Scientist: The target is a UPF0033 domain-containing protein from Syntrophobacteraceae: MQADKKLDLCGVLAPYCLLMCKSELAYMEPEAILEVHLRDPQTIEDLLTILDRSGETVLAQLQGEDHTCLWILKGKSKRPHAAASPGM

The starting nanobody, numbered sequentially along its chain, is: QVQLVESGGGLVQAGGSLRLSCAASGSPVSSYNSGWYRQAPGKQRELVATIFTTGSINYADSVKGRFTISRDNAKNTVYLQMNSLKPEDTAVYYCRHTRVVGGRLTLYWGQGTQVTVSS

Computed backbone of the complex, before any changes:
Amino acid sequence: MQADKKLDLCGVLAPYCLLMCKSELAYMEPEAILEVHLRDPQTIEDLLTILDRSGETVLAQLQGEDHTCLWILKGKSKRPHAAASPGM
Amino acid sequence: QVQLVESGGGLVQAGGSLRLSCAASGSPVSSYNSGWYRQAPGKQRELVATIFTTGSINYADSVKGRFTISRDNAKNTVYLQMNSLKPEDTAVYYCRHTRVVGGRLTLYWGQGTQVTVSS
Repeated sequence: MQADKKLDLCGVLAPYCLLMCKSELAYMEPEAILEVHLRDPQTIEDLLTILDRSGETVLAQLQGEDHTCLWILKGKSKRPHAAASPGM
Repeated sequence: QVQLVESGGGLVQAGGSLRLSCAASGSPVSSYNSGWYRQAPGKQRELVATIFTTGSINYADSVKGRFTISRDNAKNTVYLQMNSLKPEDTAVYYCRHTRVVGGRLTLYWGQGTQVTVSS
């Protein structure tokens, strides 16, 4: 299978990487796969912690030449926010 | 062709221990991102532990400090050591391997092994 979206965060400062990753996942369909490229090891550790709590799963980590690639599975549909309402 | 064989499940008293094994054939287990998942009746499958090709390890909060995932490359096997077992740990446990080649992701699942923890 291939990722449904790719997100390149290698040029992004560490505090923004988490926010951008979570934002991208929030708008993806359930069970879609996000491929993320990033350099900061602390961000990877933080993502593993945060994603487990939200029901997303990191399916793979691969170390590339100068960065890490993650494949993240969006959790099953449980709409916890207003995205399920026509007020958005 | 990758085949995953789980073993080590069974019935155990609360507070006891079990070691689950996930033996792989074909490619070396070091080339996979490997994980243990569990599913209790009527519940969604949940992550228990993952060991990545990078050597990084992640645990679900509910098992931290009690469960240990490991990899033995010589035996081509991934283990889940489960200590201090609770009735809430009762589930079918599944092994998963994930491989990425040329940007393509392939998942391999085992058939599952039952773990039952009695009080």

Colleague: All the structures and binding effects here are computational predictions, not measurements.

Scientist: Do the binder mutations F52W and T98V make the association less stable?

Colleague: No, predicted stability is about the same, so the starting design remains the reference. In CDR2, W52 touches target L48, V58, A60 and Q61, as phenylalanine does. In CDR3, V98 lacks threonine's hydrogen bond to the target's L59 backbone but still rests against that residue, suggesting the bond is dispensable.

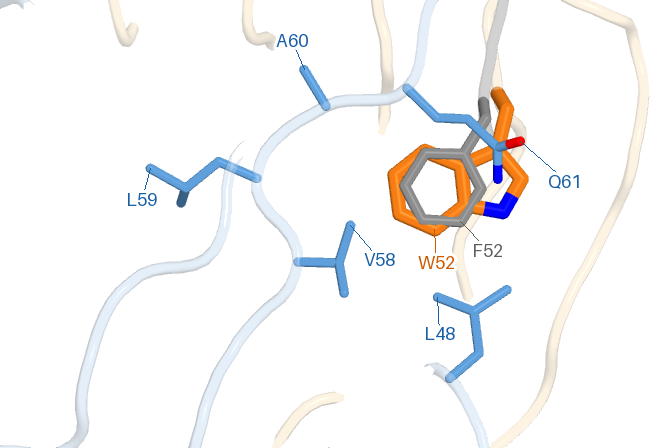
F52W near target L48, V58, A60 and Q61, with the old side chain gray, the new one orange and target residues blue. Only one of the repeated predictions is pictured each time, with dashes for its possible hydrogen bonds; a bond that most other predictions lack is treated as absent in the text.

Scientist: How does the N58R, R104T, L105I variant bind compared with the reference?

Colleague: It is predicted to bind more tightly, and becomes the reference. In CDR2, N58 only grazes target L48, whereas the longer, positive arginine lies against it, forms salt bridges with E45 and D52, and hydrogen-bonds to T49. In CDR3, T104 hydrogen-bonds to target Q2, while I105 keeps the backbone bond to M1 and trades L59 for Q2 and I33. The salt bridges plausibly help, though no mutation is isolated.

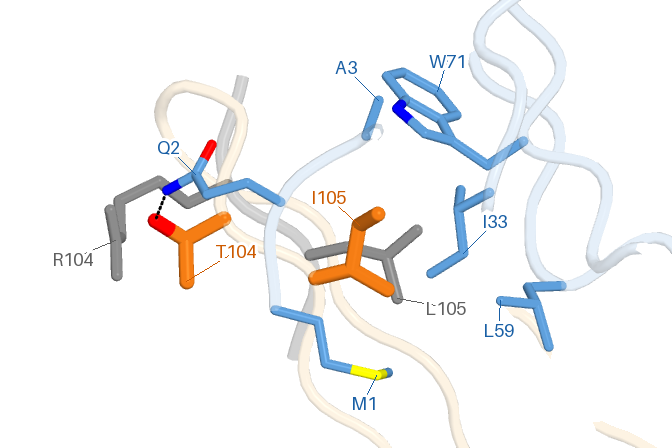
L105I and R104T near target M1, Q2, I33 and W71.

Scientist: Suppose F52L, R58K and T98I are introduced. What happens to binding?

Colleague: It would likely weaken greatly, and no reliable bound structure emerges. Lysine keeps the charge but may not reproduce arginine's links to target E45, T49 and D52. The binder also loses an aromatic ring and a hydroxyl, so the cause is unclear.

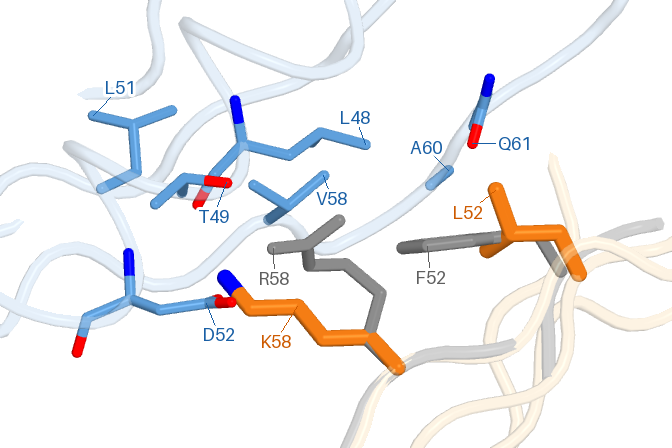
R58K and F52L, overlaid on the earlier pose, near target L48, D52 and V58.

Scientist: What would you expect from N33D, F52W and T104E?

Colleague: Expect weaker binding. D33, in CDR1, and W52 keep their predecessors' contacts, and E104 adds a hydrogen bond to the target's M1 backbone. However, binder T53 loses its hold on target Q61 and L62, and binder T54 stops resting against Q61. That loosening of CDR2 may outweigh the added bond.

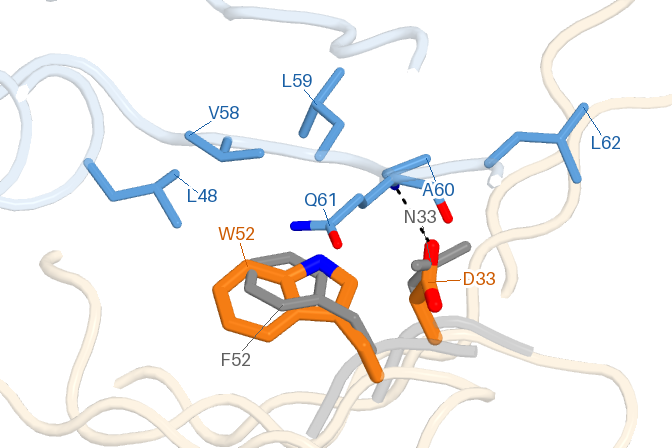
F52W and N33D near target V58, A60 and Q61.

Scientist: Do T54R and R58G make the association less stable?

Colleague: Yes, far less stable in the prediction, which finds no dependable arrangement. Glycine cannot form salt bridges with target E45 and D52, and arginine may fit poorly where CDR2's small T54 meets target Q61, L62 and Q63.

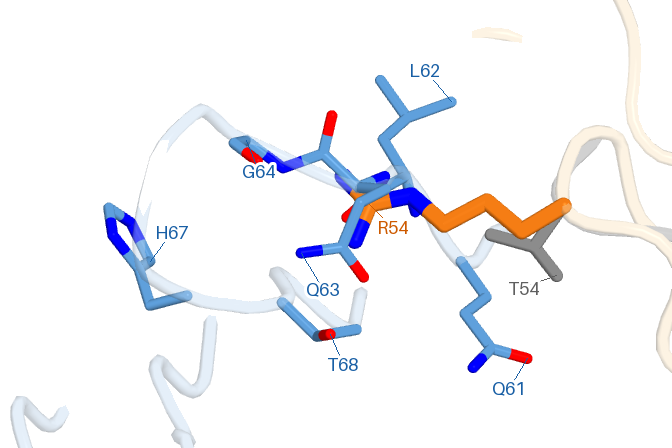
T54R, overlaid on the earlier pose, near target Q61, L62 and Q63.

Scientist: Describe how the S31N, N33L variant binds.

Colleague: More tightly than the reference, as modelled, so both mutations carry forward. Position 31 in CDR1 has no steady target contact before or after. L33 gives up a hydrogen bond to the target's Q61 backbone but touches V58 as well as A60. Binder F52 shifts from target A60 to L48, and binder T53 rearranges its bonds to Q61. The added nonpolar contact may compensate for the lost bond.

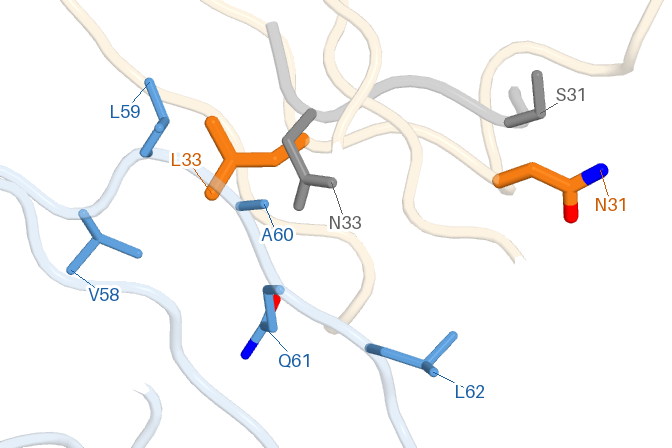
N33L and S31N with target V58, A60 and Q61.

Scientist: Suppose F52W, I105F and L107M go in. What happens?

Colleague: Binding would probably weaken sharply, with no trustworthy placement of the binder. In the reference, I105 nestles among target M1, I33 and W71, and its CDR3 neighbour L107 touches M1. A rigid phenylalanine might crowd that patch, but the other mutations could contribute.

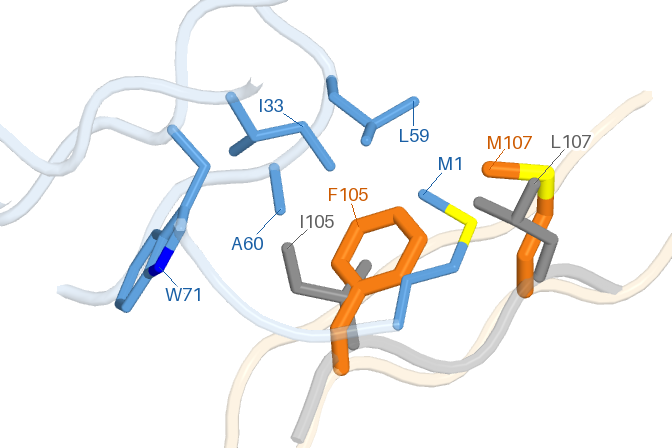
I105F and L107M, overlaid on the earlier pose, near target M1, I33 and W71.

Scientist: What would you expect with R58A, T98W and I105S?

Colleague: Expect much weaker binding. The new contacts are uncertain, but alanine cannot pair with the target's acidic helix, serine offers little nonpolar surface to M1, I33 and W71, and tryptophan may be too large beside L59 and A60.

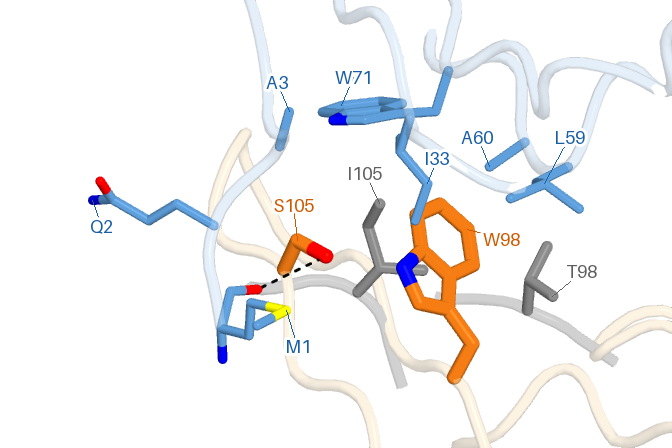
I105S and T98W near target M1, I33, L59 and W71.

Scientist: Do R96S, V100I and G103K destabilize the association?

Colleague: Yes, the computed loss is large, and the complex is poorly defined. Of these CDR3 residues, V100 leans on target W71, while R96 and G103 only brush the target. Such sparse contacts don't explain the result; a change in loop shape is one possibility.

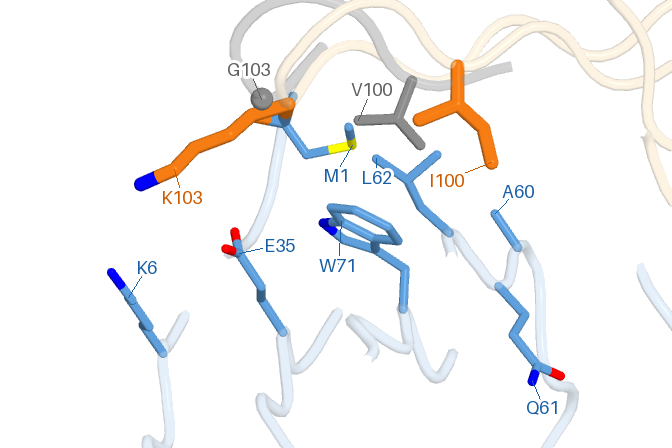
V100I and G103K near target M1, L62 and W71.

Scientist: How does the R58F, T98F, V100W design compare?

Colleague: It is predicted to bind far more weakly, without a convincing bound geometry. F58 cannot replace arginine's salt bridges, and large rings at 98 and 100 may not fit where small side chains meet target L59, A60 and W71.

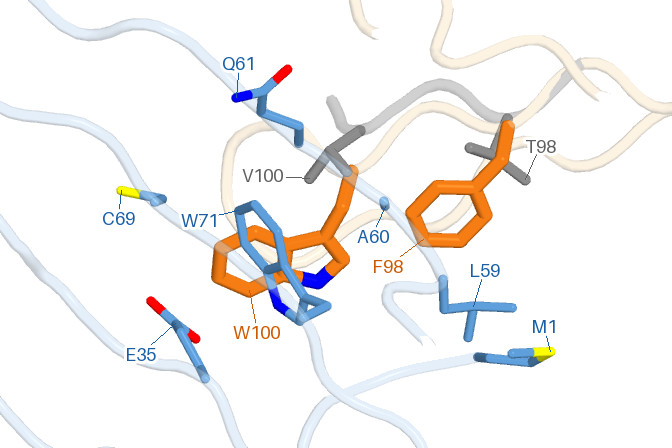
V100W and T98F, overlaid on the earlier pose, near target L59, A60 and W71.

Scientist: Suppose the binder carries S56R, R58N and T104E. What happens?

Colleague: Binding would probably weaken. In CDR2, R56 turns serine's hydrogen bond with target E45 into a salt bridge and touches L48, while E104 bonds to target M1 and Q2. But N58 holds only D52, where arginine spans target E45, L48, T49 and D52, and binder T53 loses a bond to Q61. A nearby arginine seems an incomplete substitute for R58.

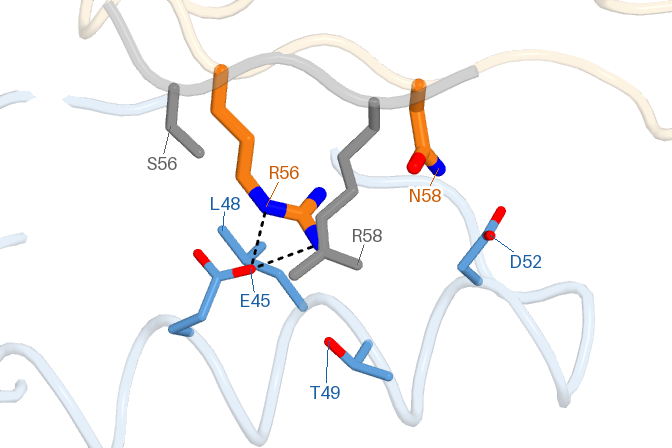
R58N and S56R near target E45, L48, T49 and D52.

Scientist: What should I expect from F52A, S56P and R58Q?

Colleague: Much weaker binding, probably, and no credible docking. Alanine removes the ring lying against target L48, V58 and Q61, proline lacks the hydroxyl that bonds to E45, and glutamine has no charge for salt bridges. Any of these could undermine CDR2.

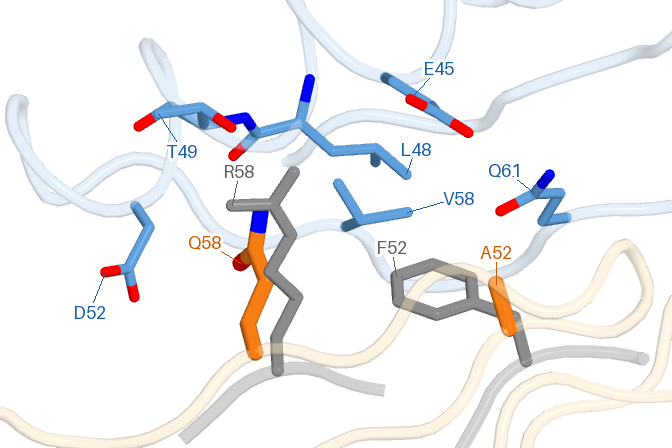
R58Q and F52A near target E45, L48, D52 and V58.

Scientist: Do T54R and S56G make the complex less stable?

Colleague: Yes, predicted stability falls a long way. R54 reaches target Q63, which threonine only skims, and binder L33 and V100 gain contacts with target L59 and L62, respectively. G56, however, loses the hydrogen bond to target E45. That loss, glycine's flexibility or arginine's bulk may matter, though the contacts hardly explain so large a drop.

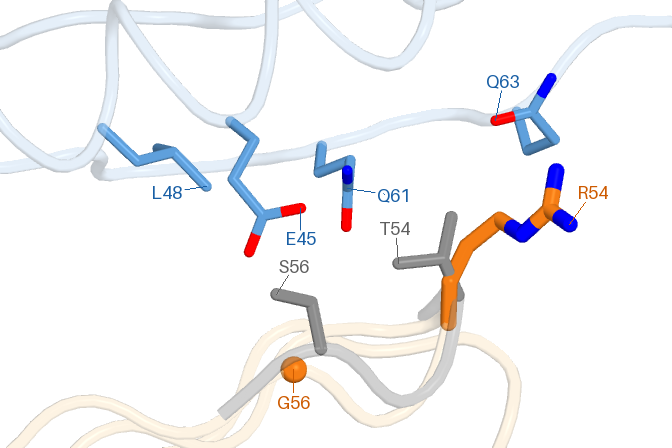
T54R and S56G near target E45, Q61 and Q63.

Scientist: Describe binding with T98L and I105L.

Colleague: It is modelled as far weaker than the reference, with no settled pose. L98 removes the hydrogen bond to target L59 and adds bulk. Since the starting design accommodates L105, and an earlier design tolerates V98 without that bond, crowding at 98 is a reasonable suspicion.

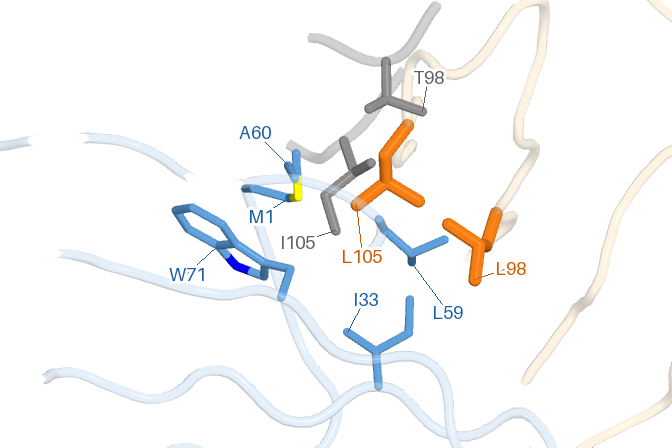
I105L and T98L near target M1, I33, L59 and W71.

Scientist: Suppose L33N, T98V and L107M are introduced. What follows?

Colleague: Binding would likely improve, and this becomes the reference. N33 leaves target V58 and regains its bond to the Q61 backbone. V98 loses its hydrogen bond and A60 contact but stays against target L59, which M107 now reaches along with M1. CDR2 readjusts too, with binder T54 gaining a bond to Q61. Nonpolar cover around L59 may help, but the contributions can't be separated.

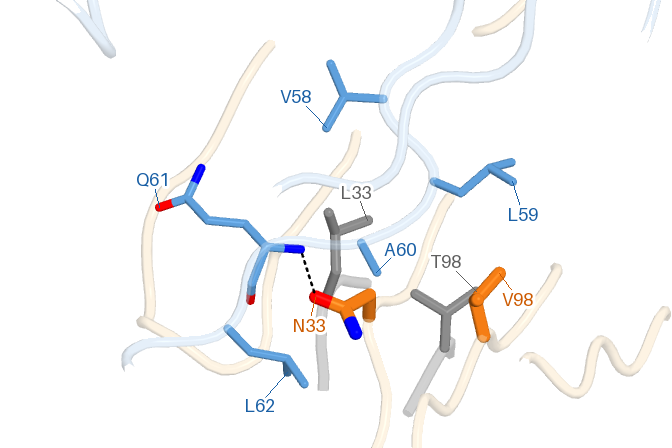
L33N and T98V near target V58, L59, A60 and Q61.

Scientist: What would you expect from N33D, R58N and M107L?

Colleague: Expect far weaker binding. N58 forfeits the salt bridges to target E45 and D52, and binder L107 and V98 both lose touch with target L59. D33 keeps asparagine's contacts but adds a charge. The design seems to suffer at both helix and strand.

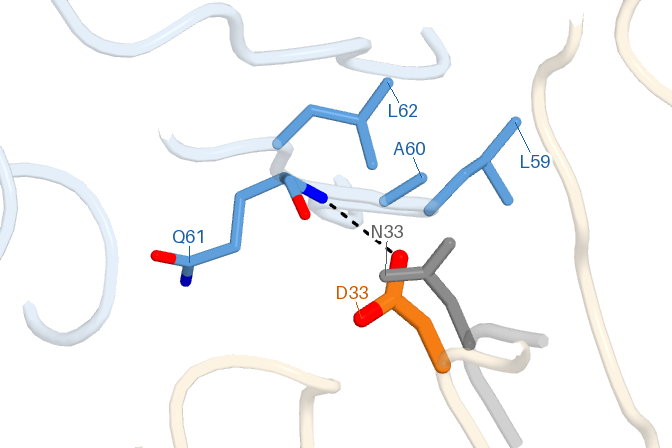
N33D near target A60 and Q61.

Scientist: Do N33E and R96F make the association less stable?

Colleague: Yes, much less, according to a prediction that cannot place the binder reliably. Longer, charged glutamate may not suit asparagine's spot against target A60 and the Q61 backbone. Binder R96 only grazes target T57 and L59, though replacing it could alter CDR3's shape.

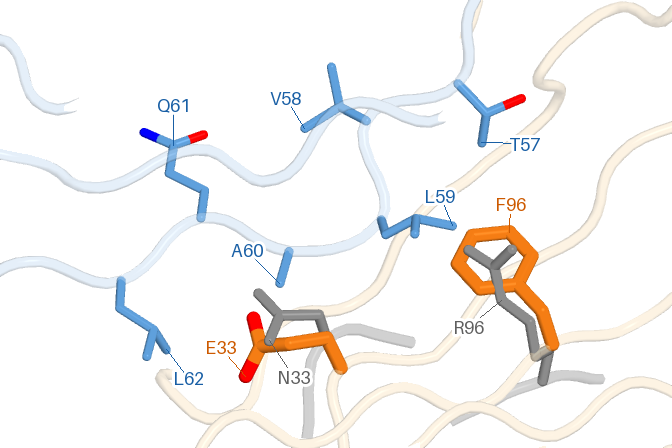
N33E and R96F near target T57, L59, A60 and Q61.

Scientist: How does the N33D, T53N, M107E variant bind?

Colleague: Far more weakly than the reference, as computed. D33 and N53 still bond to the target's Q61 backbone, but lose contact with A60 and L62, respectively, and E107 loses target L59. Binder F52 also leaves A60. These more polar side chains appear ill suited to the strand's nonpolar surface.

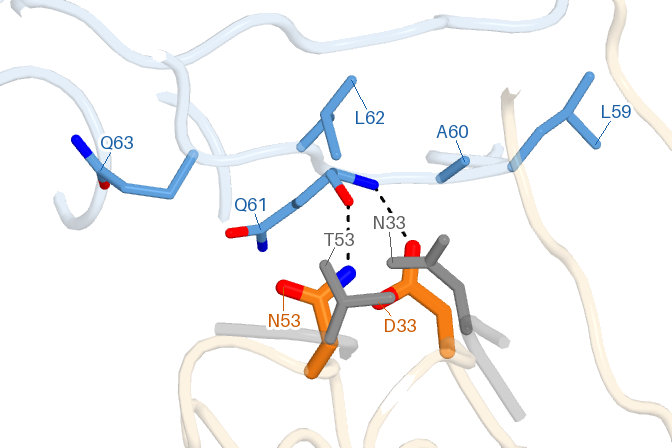
N33D and T53N near target A60, Q61 and L62.

Scientist: Suppose N33R and F52D are introduced. What happens to binding?

Colleague: It would probably weaken greatly, leaving no clear bound structure. Both mutations bring charge to the area around target A60, and aspartate removes the ring covering V58. Burying those charges is likely costly.

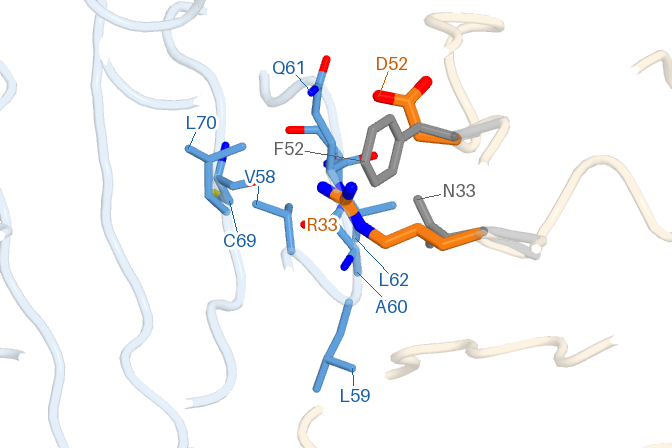
N33R and F52D, overlaid on the earlier pose, near target V58, A60 and Q61.

Scientist: Which design is best overall?

Colleague: The one produced by L33N, T98V and L107M. Relative to the start, it carries S31N, N58R, T98V, R104T, L105I and L107M. Its predicted binding is far better, with moderate confidence in the interface. Its sequence is: QVQLVESGGGLVQAGGSLRLSCAASGSPVSNYNSGWYRQAPGKQRELVATIFTTGSIRYADSVKGRFTISRDNAKNTVYLQMNSLKPEDTAVYYCRHVRVVGGTITMYWGQGTQVTVSS

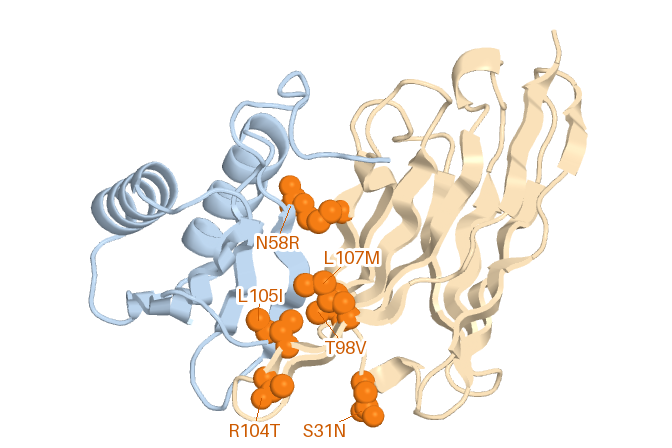
The final complex, with the target pale blue, the binder pale orange and side chains that differ from the start as orange spheres.

Scientist: So what does this target want from a binder?

Colleague: At the helix, the predictions favor arginine at binder position 58, bridging target E45 and D52. Every design replacing it fares worse, even with lysine, although other mutations always accompany the change.

Along the target strand from V58 to L62, they favor an aromatic ring at binder 52, small hydrogen-bonding threonines at 53 and 54, and uncharged asparagine or leucine at 33. In CDR3, they favor modest nonpolar side chains: V98 and M107 against target L59, V100 against W71, and I105 among M1, I33 and W71. Binder T104 adds a hydrogen bond to target Q2.

They disfavor designs with charge at binder 33, arginine at 54, no ring at 52, anything larger than valine at 98, or bulky rings at 100 or 105. Because the mutations come in groups, each of these preferences remains an inference.